Side-chain swaps in a minibinder against PatD

The target is the heterocyst frequency control protein PatD from Cyanophyceae.

Target sequence: MDQILAVSNDTELALKSKAMALQQFFREQILSLQLDELAPAVQHWVQSYHVEIDKQLRLLAMDIMFLQAARQSVTAEQRRQQIRDRLTTLQRYCDGLLGE

Starting binder sequence: EEEEEEETEEERERRKEEAKRRFREKLKELRERAKRRFRRRFGSGGASALRILSLIIKLMEQLYLLGYQAYAIDQGLDI

A model of the two together, with the target as the first chain:
Amino acid sequence: MDQILAVSNDTELALKSKAMALQQFFREQILSLQLDELAPAVQHWVQSYHVEIDKQLRLLAMDIMFLQAARQSVTAEQRRQQIRDRLTTLQRYCDGLLGE
Amino acid sequence: EEEEEEETEEERERRKEEAKRRFREKLKELRERAKRRFRRRFGSGGASALRILSLIIKLMEQLYLLGYQAYAIDQGLDI
Repeated sequence: MDQILAVSNDTELALKSKAMALQQFFREQILSLQLDELAPAVQHWVQSYHVEIDKQLRLLAMDIMFLQAARQSVTAEQRRQQIRDRLTTLQRYCDGLLGE
Repeated sequence: EEEEEEETEEERERRKEEAKRRFREKLKELRERAKRRFRRRFGSGGASALRILSLIIKLMEQLYLLGYQAYAIDQGLDI
């Protein structure tokens, strides 16, 4: 019982660290790309996905903060489900960016 | 479901190894799919398009890894 909570705390810190690194990678490496060589319609299309992905990454960081603040197992499970749903949304946006 | 009560340590290790193998297979599929789709959408867009492809693939791989870690938390696995 307490073992599950202890593992959850360590794993939650790793999850937070990874999510923050991903957000930084996206902002530093992907949002910073110069799109000038792409056709204007492609530029607009790419930028619209970047805006949505950036928003979802910020919300993901908030979701993880709410998970860390949860003090009841029911609340923590709800936050973990929210995180999984957000990750699915992010994956779907990346698929759309590649031309689904 | 009674898995949580009867799973042996050996069965847990097998489940962990199977999960790792499926994750690697998903990553391989993701890379191949991204290459195909990218060629359709961006054509032969030169160095800029190739850099975008490379970084988008890295983003998708990290998202899949993060999703895998979230799944492991639900399953009680130390990954």

All structures here are computer models, and each effect on binding is predicted from them rather than measured.

1. L63Y lowers predicted affinity, so the starting design remains the baseline. Leu63, in the binder's second helix, lies against target Leu22 and Leu90 and makes a backbone hydrogen bond to Gln91. The variant cannot be placed reliably on the target, though a likely explanation is that tyrosine's ring is too large for this site.

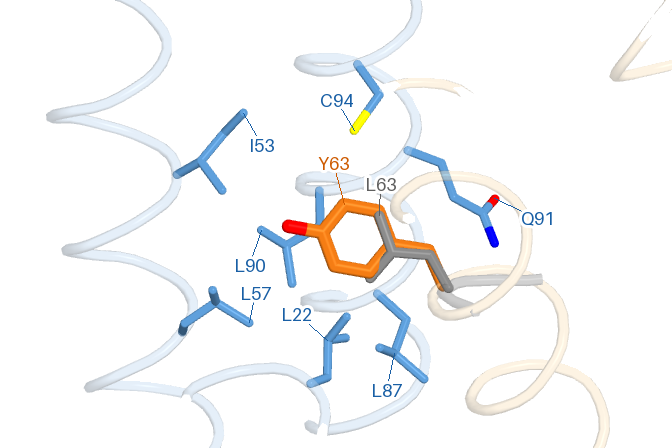
L63Y, with the old side chain in gray, the new one in orange and target residues, including Leu22, Leu90 and Gln91, in blue. Only one of the repeated predictions is pictured each time, with dashes for its possible hydrogen bonds; the discussion ignores those that don't recur across predictions.

2. L63I is favored by the calculation and becomes the baseline. Isoleucine keeps the contact with target Leu90, gives up Leu22 and rests against Gln91 without the hydrogen bond. Its branch near the backbone may fit better here. Other contacts shift too: binder Ala34 replaces Ile56 against target Leu98, and binder Asp74 loses its salt bridge to target Arg80.

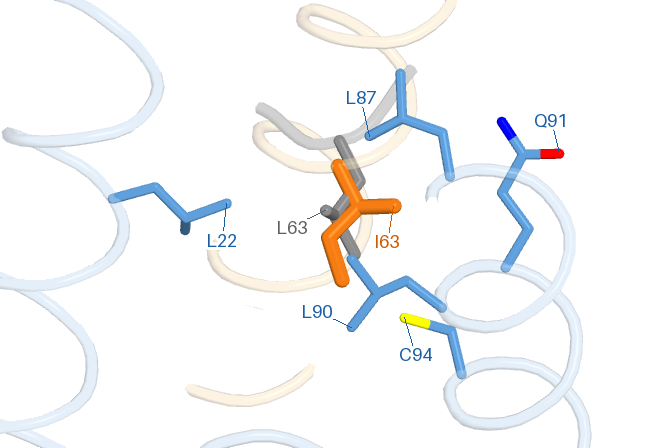
L63I among target Leu22, Leu87, Leu90, Gln91 and Cys94.

3. I63K makes predicted binding far weaker and is discarded. Where isoleucine sits against target Leu90 and Gln91, lysine yields no dependable model of the complex. Burying a charge beside the target's leucines is probably costly.

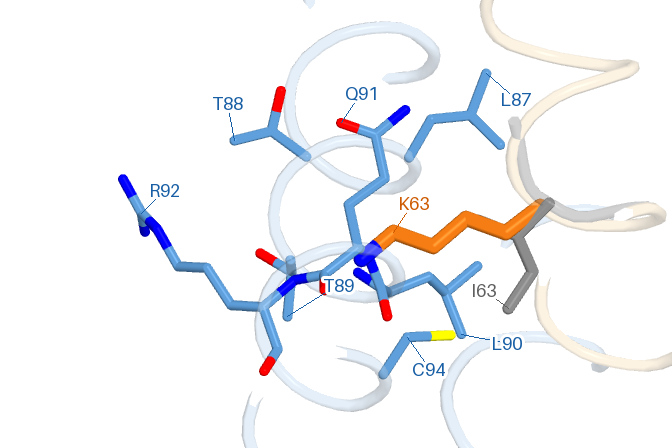
I63K laid onto the earlier design's pose, near target Leu87, Leu90 and Gln91.

4. Y64A leaves predicted affinity about the same, and tyrosine stays. Binder Tyr64 leans on target Gln91, which alanine only grazes. Either the ring contributes little, or changes elsewhere, such as a new salt bridge from binder Arg37 to target Asp95, make up for it.

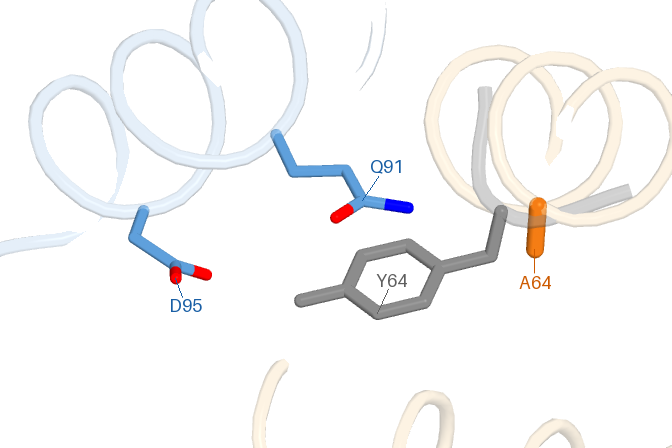
Y64A beside target Gln91 and Asp95.

5. I63H is far inferior by the score, so Ile63 is retained. The variant's placement is too uncertain to show what replaces the packing against target Leu90 and Gln91. Taken with tyrosine and lysine, this polar ring suggests that the site prefers a compact aliphatic side chain.

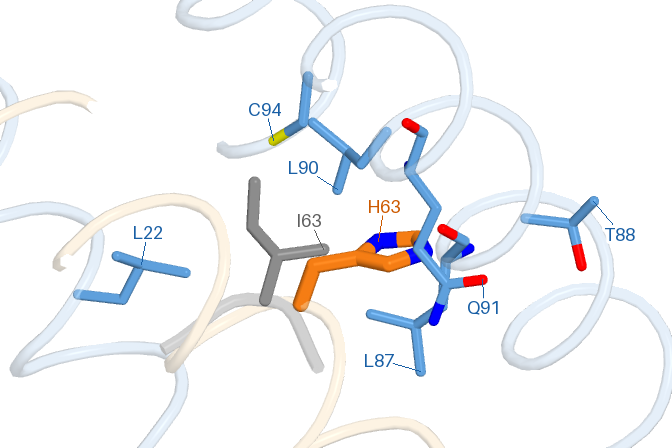
I63H superimposed on the earlier design's pose, with target Leu22, Leu90, Gln91 and Cys94.

6. With I52F, predicted binding is essentially unchanged, and the baseline stands. Ile52, early in the binder's second helix, touches target Leu33 and Leu38. Phenylalanine keeps Leu33 and trades Leu38 for Leu35 and Val46. This hydrophobic patch seems to accept either shape.

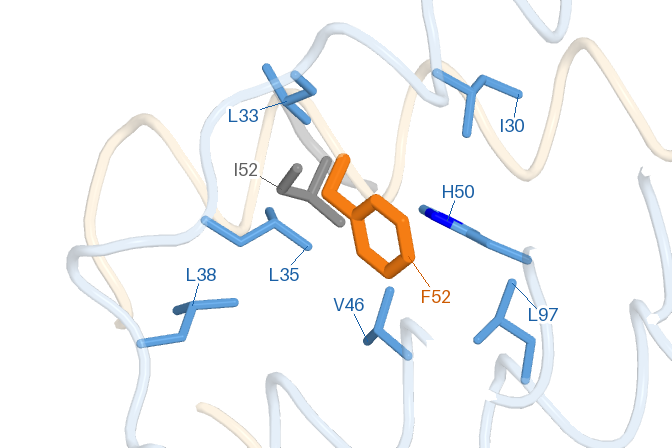
I52F near target Leu33, Leu35, Leu38 and Val46.

7. L50Q is neutral in the calculation and is not kept. Neither leucine nor glutamine at this second-helix position makes a lasting contact with the target, which probably explains why a polar group is tolerated.

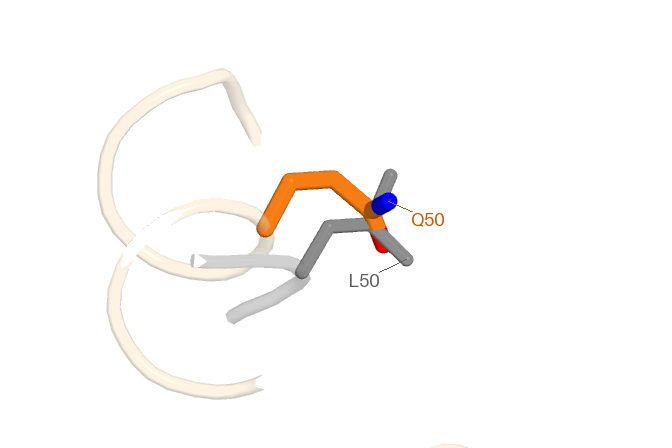
L50Q, with no target residue near enough to draw.

8. I63V scores about level with the baseline, which keeps isoleucine. Valine meets the same target residues, Leu90 and Gln91, despite being one carbon smaller. Both side chains branch at the beta carbon and leucine does not, so that shape may matter more than the extra carbon.

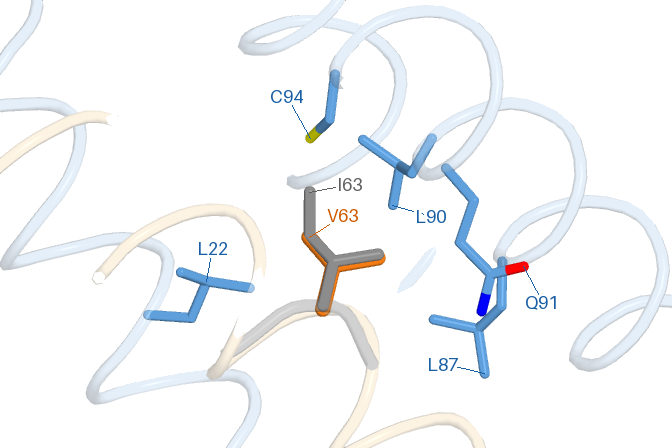
I63V with target Leu90, Gln91 and their neighbors.

9. K58Y is expected to have little effect on affinity and is not adopted. Lysine and tyrosine both lie against target Phe25 from the binder's second helix. The hydrocarbon stretch of lysine may already supply what an aromatic ring could offer there.

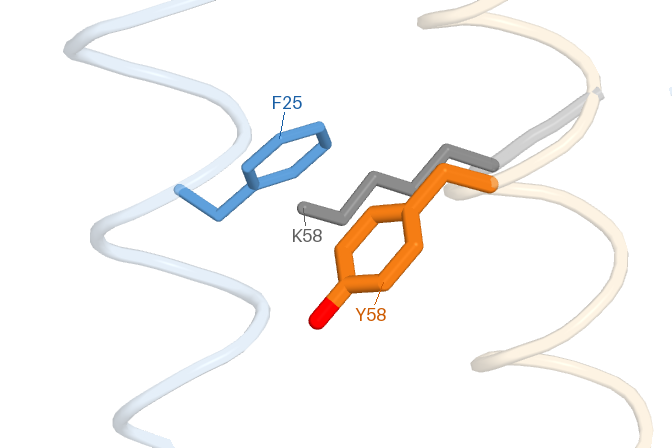
K58Y next to target Phe25.

10. L66F is disfavored by the calculation, and leucine stays. Binder Leu66, further along the second helix, nestles among target Lys18, Ala19, Leu22 and Leu87. No trustworthy arrangement emerges with phenylalanine. Since it is also hydrophobic, its bulk or flat shape is the likely problem.

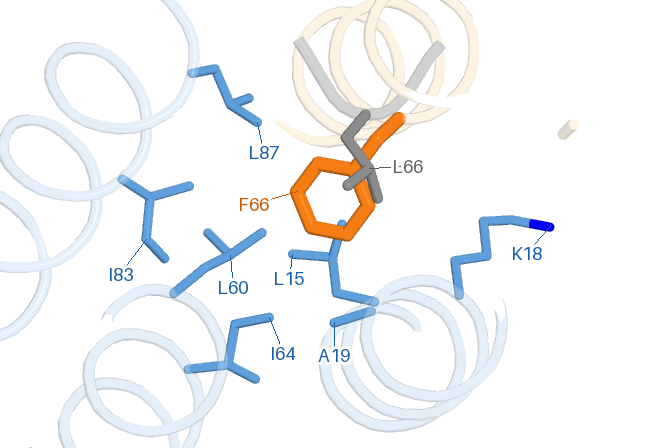
L66F among target Leu15, Lys18, Ala19 and Leu87.

11. For I73L, predicted affinity hardly moves, so the swap is dropped. Near the end of the binder's second helix, Ile73 touches target Thr11 and Glu12, and leucine additionally reaches Ser8 and Arg80. These polar partners may offer little reward for more hydrophobic contact.

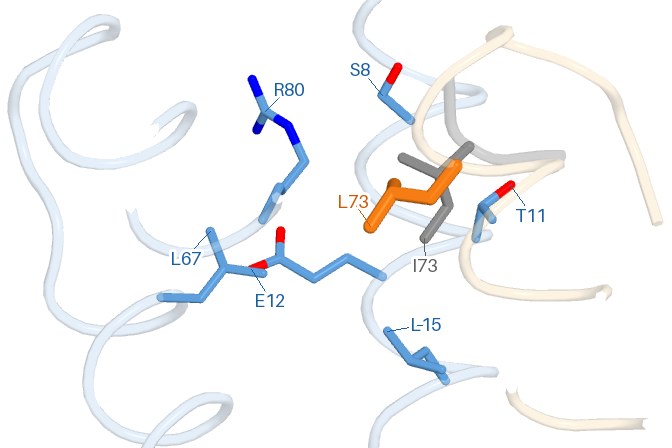
I73L near target Ser8, Thr11, Glu12 and Arg80.

12. L66Y is expected to reduce affinity greatly and is rejected. Leucine's fit against target Lys18, Ala19, Leu22 and Leu87 gives way to a complex that cannot be modelled with confidence. Tyrosine plausibly repeats phenylalanine's crowding while adding a hydroxyl that is hard to bury.

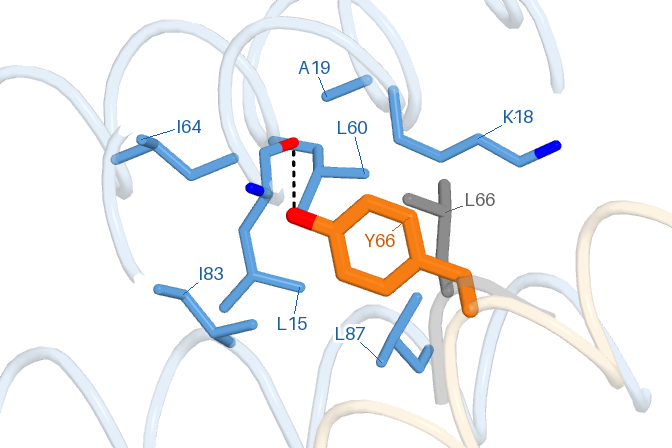
L66Y with target Leu15, Lys18, Ala19 and Leu87.

13. Q69L makes predicted binding far stronger and joins L63I in the baseline. Gln69, on the binder's second helix, contacts only target Lys18, whereas leucine also covers Thr11, Ala14 and Leu15. Replacing the amide with a nonpolar group probably extends the hydrophobic interface a helical turn beyond binder Leu66. Farther away, binder Arg37 gains a hydrogen bond to the backbone of target Leu97, which may also contribute.

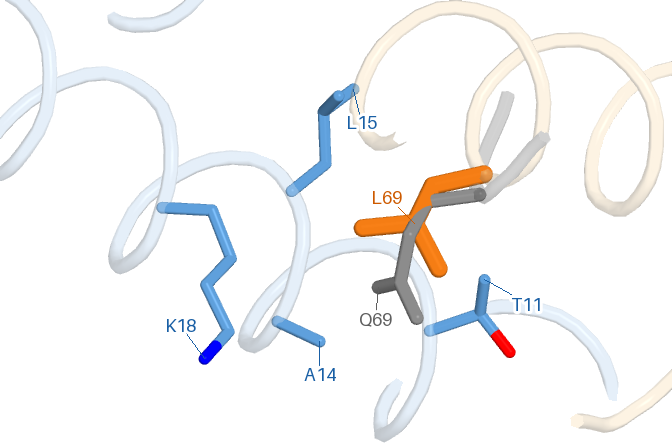
Q69L beside target Thr11, Ala14, Leu15 and Lys18.

14. With M60Q, predicted affinity is much lower than for the new baseline, so methionine stays. Met60, midway along the binder's second helix, packs against target Cys94 and Leu98. Glutamine keeps Cys94 and forms a hydrogen bond to Asp95, but leaves Leu98. The new bond apparently cannot repay the lost nonpolar packing, and binder Arg37 also loses its hydrogen bond to target Leu97.

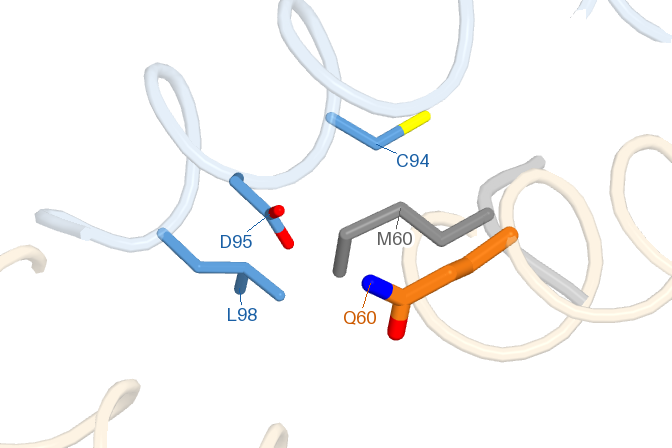
M60Q next to target Cys94, Asp95 and Leu98.

15. S48A is neither favored nor disfavored by the calculation, and serine is kept. Both side chains merely brush target Leu38 from the start of the binder's second helix, so the hydroxyl seems to do little in this baseline.

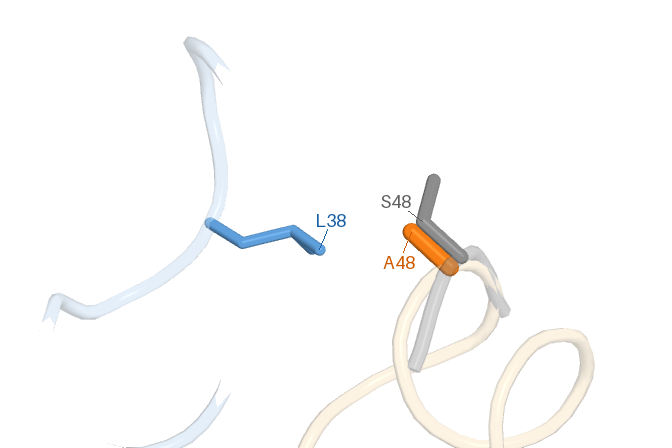
S48A near target Leu38.

16. L66H is much inferior by the score and is not carried forward. Histidine retains leucine's contacts with target Leu15, Lys18, Ala19 and Leu87, adds Leu22, and hydrogen bonds to the backbone of Lys18 and Ala19. These local contacts do not explain the drop. As with phenylalanine and tyrosine, a ring may fit poorly, and burying a polar one may cost more still. Some contacts also vanish elsewhere, including that of binder Tyr64 with target Cys94.

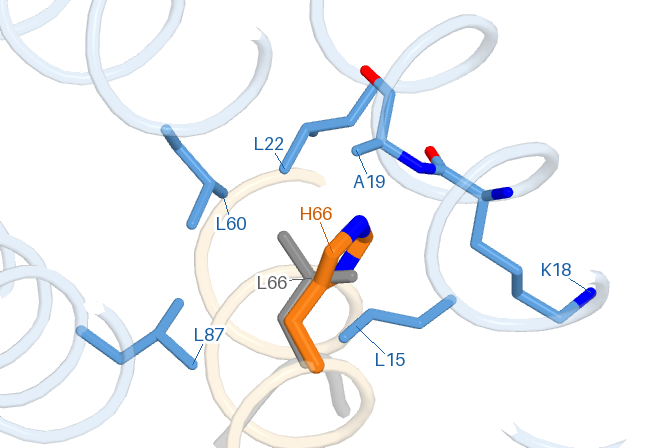
L66H among target Leu15, Lys18, Ala19, Leu22 and Leu87.

The best design overall is L63I+Q69L, with a confidently modelled interface and far stronger predicted binding than the start.

Final binder sequence: EEEEEEETEEERERRKEEAKRRFREKLKELRERAKRRFRRRFGSGGASALRILSLIIKLMEQIYLLGYLAYAIDQGLDI

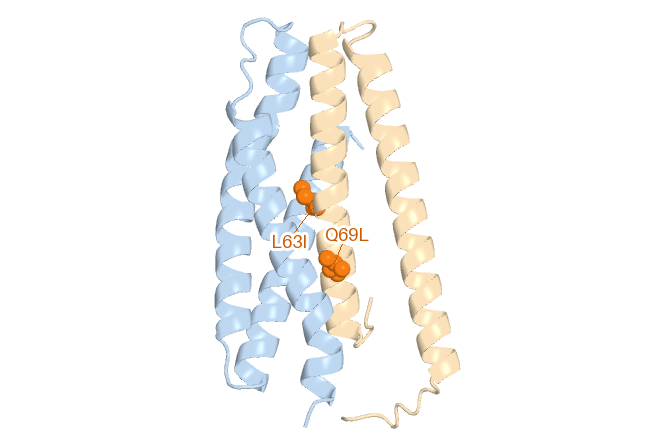
The whole final complex, with the target in pale blue, the binder in pale orange and the L63I+Q69L side chains as orange spheres.

Against PatD, the predictions favor a binder helix with a long stripe of nonpolar, nonaromatic side chains. They favor methionine at binder position 60 against target Cys94 and Leu98, and isoleucine or valine at 63 against target Leu90 and Gln91. Leucine is preferred at 66, between target Leu15, Ala19 and Leu87, and at 69, over target Thr11, Ala14, Leu15 and Lys18. Binder Phe42, Leu55 and Leu59 also make hydrophobic contacts in the model, but no swap tests them.

Binder positions 48, 50, 52, 58, 64 and 73 tolerate the swap tried at each, with no predicted gain. The calculation disfavors rings at 63 and 66, a positive charge at 63, and glutamine at 60 or 69. At 60 and 66, polar replacements lower predicted affinity even when they form new hydrogen bonds.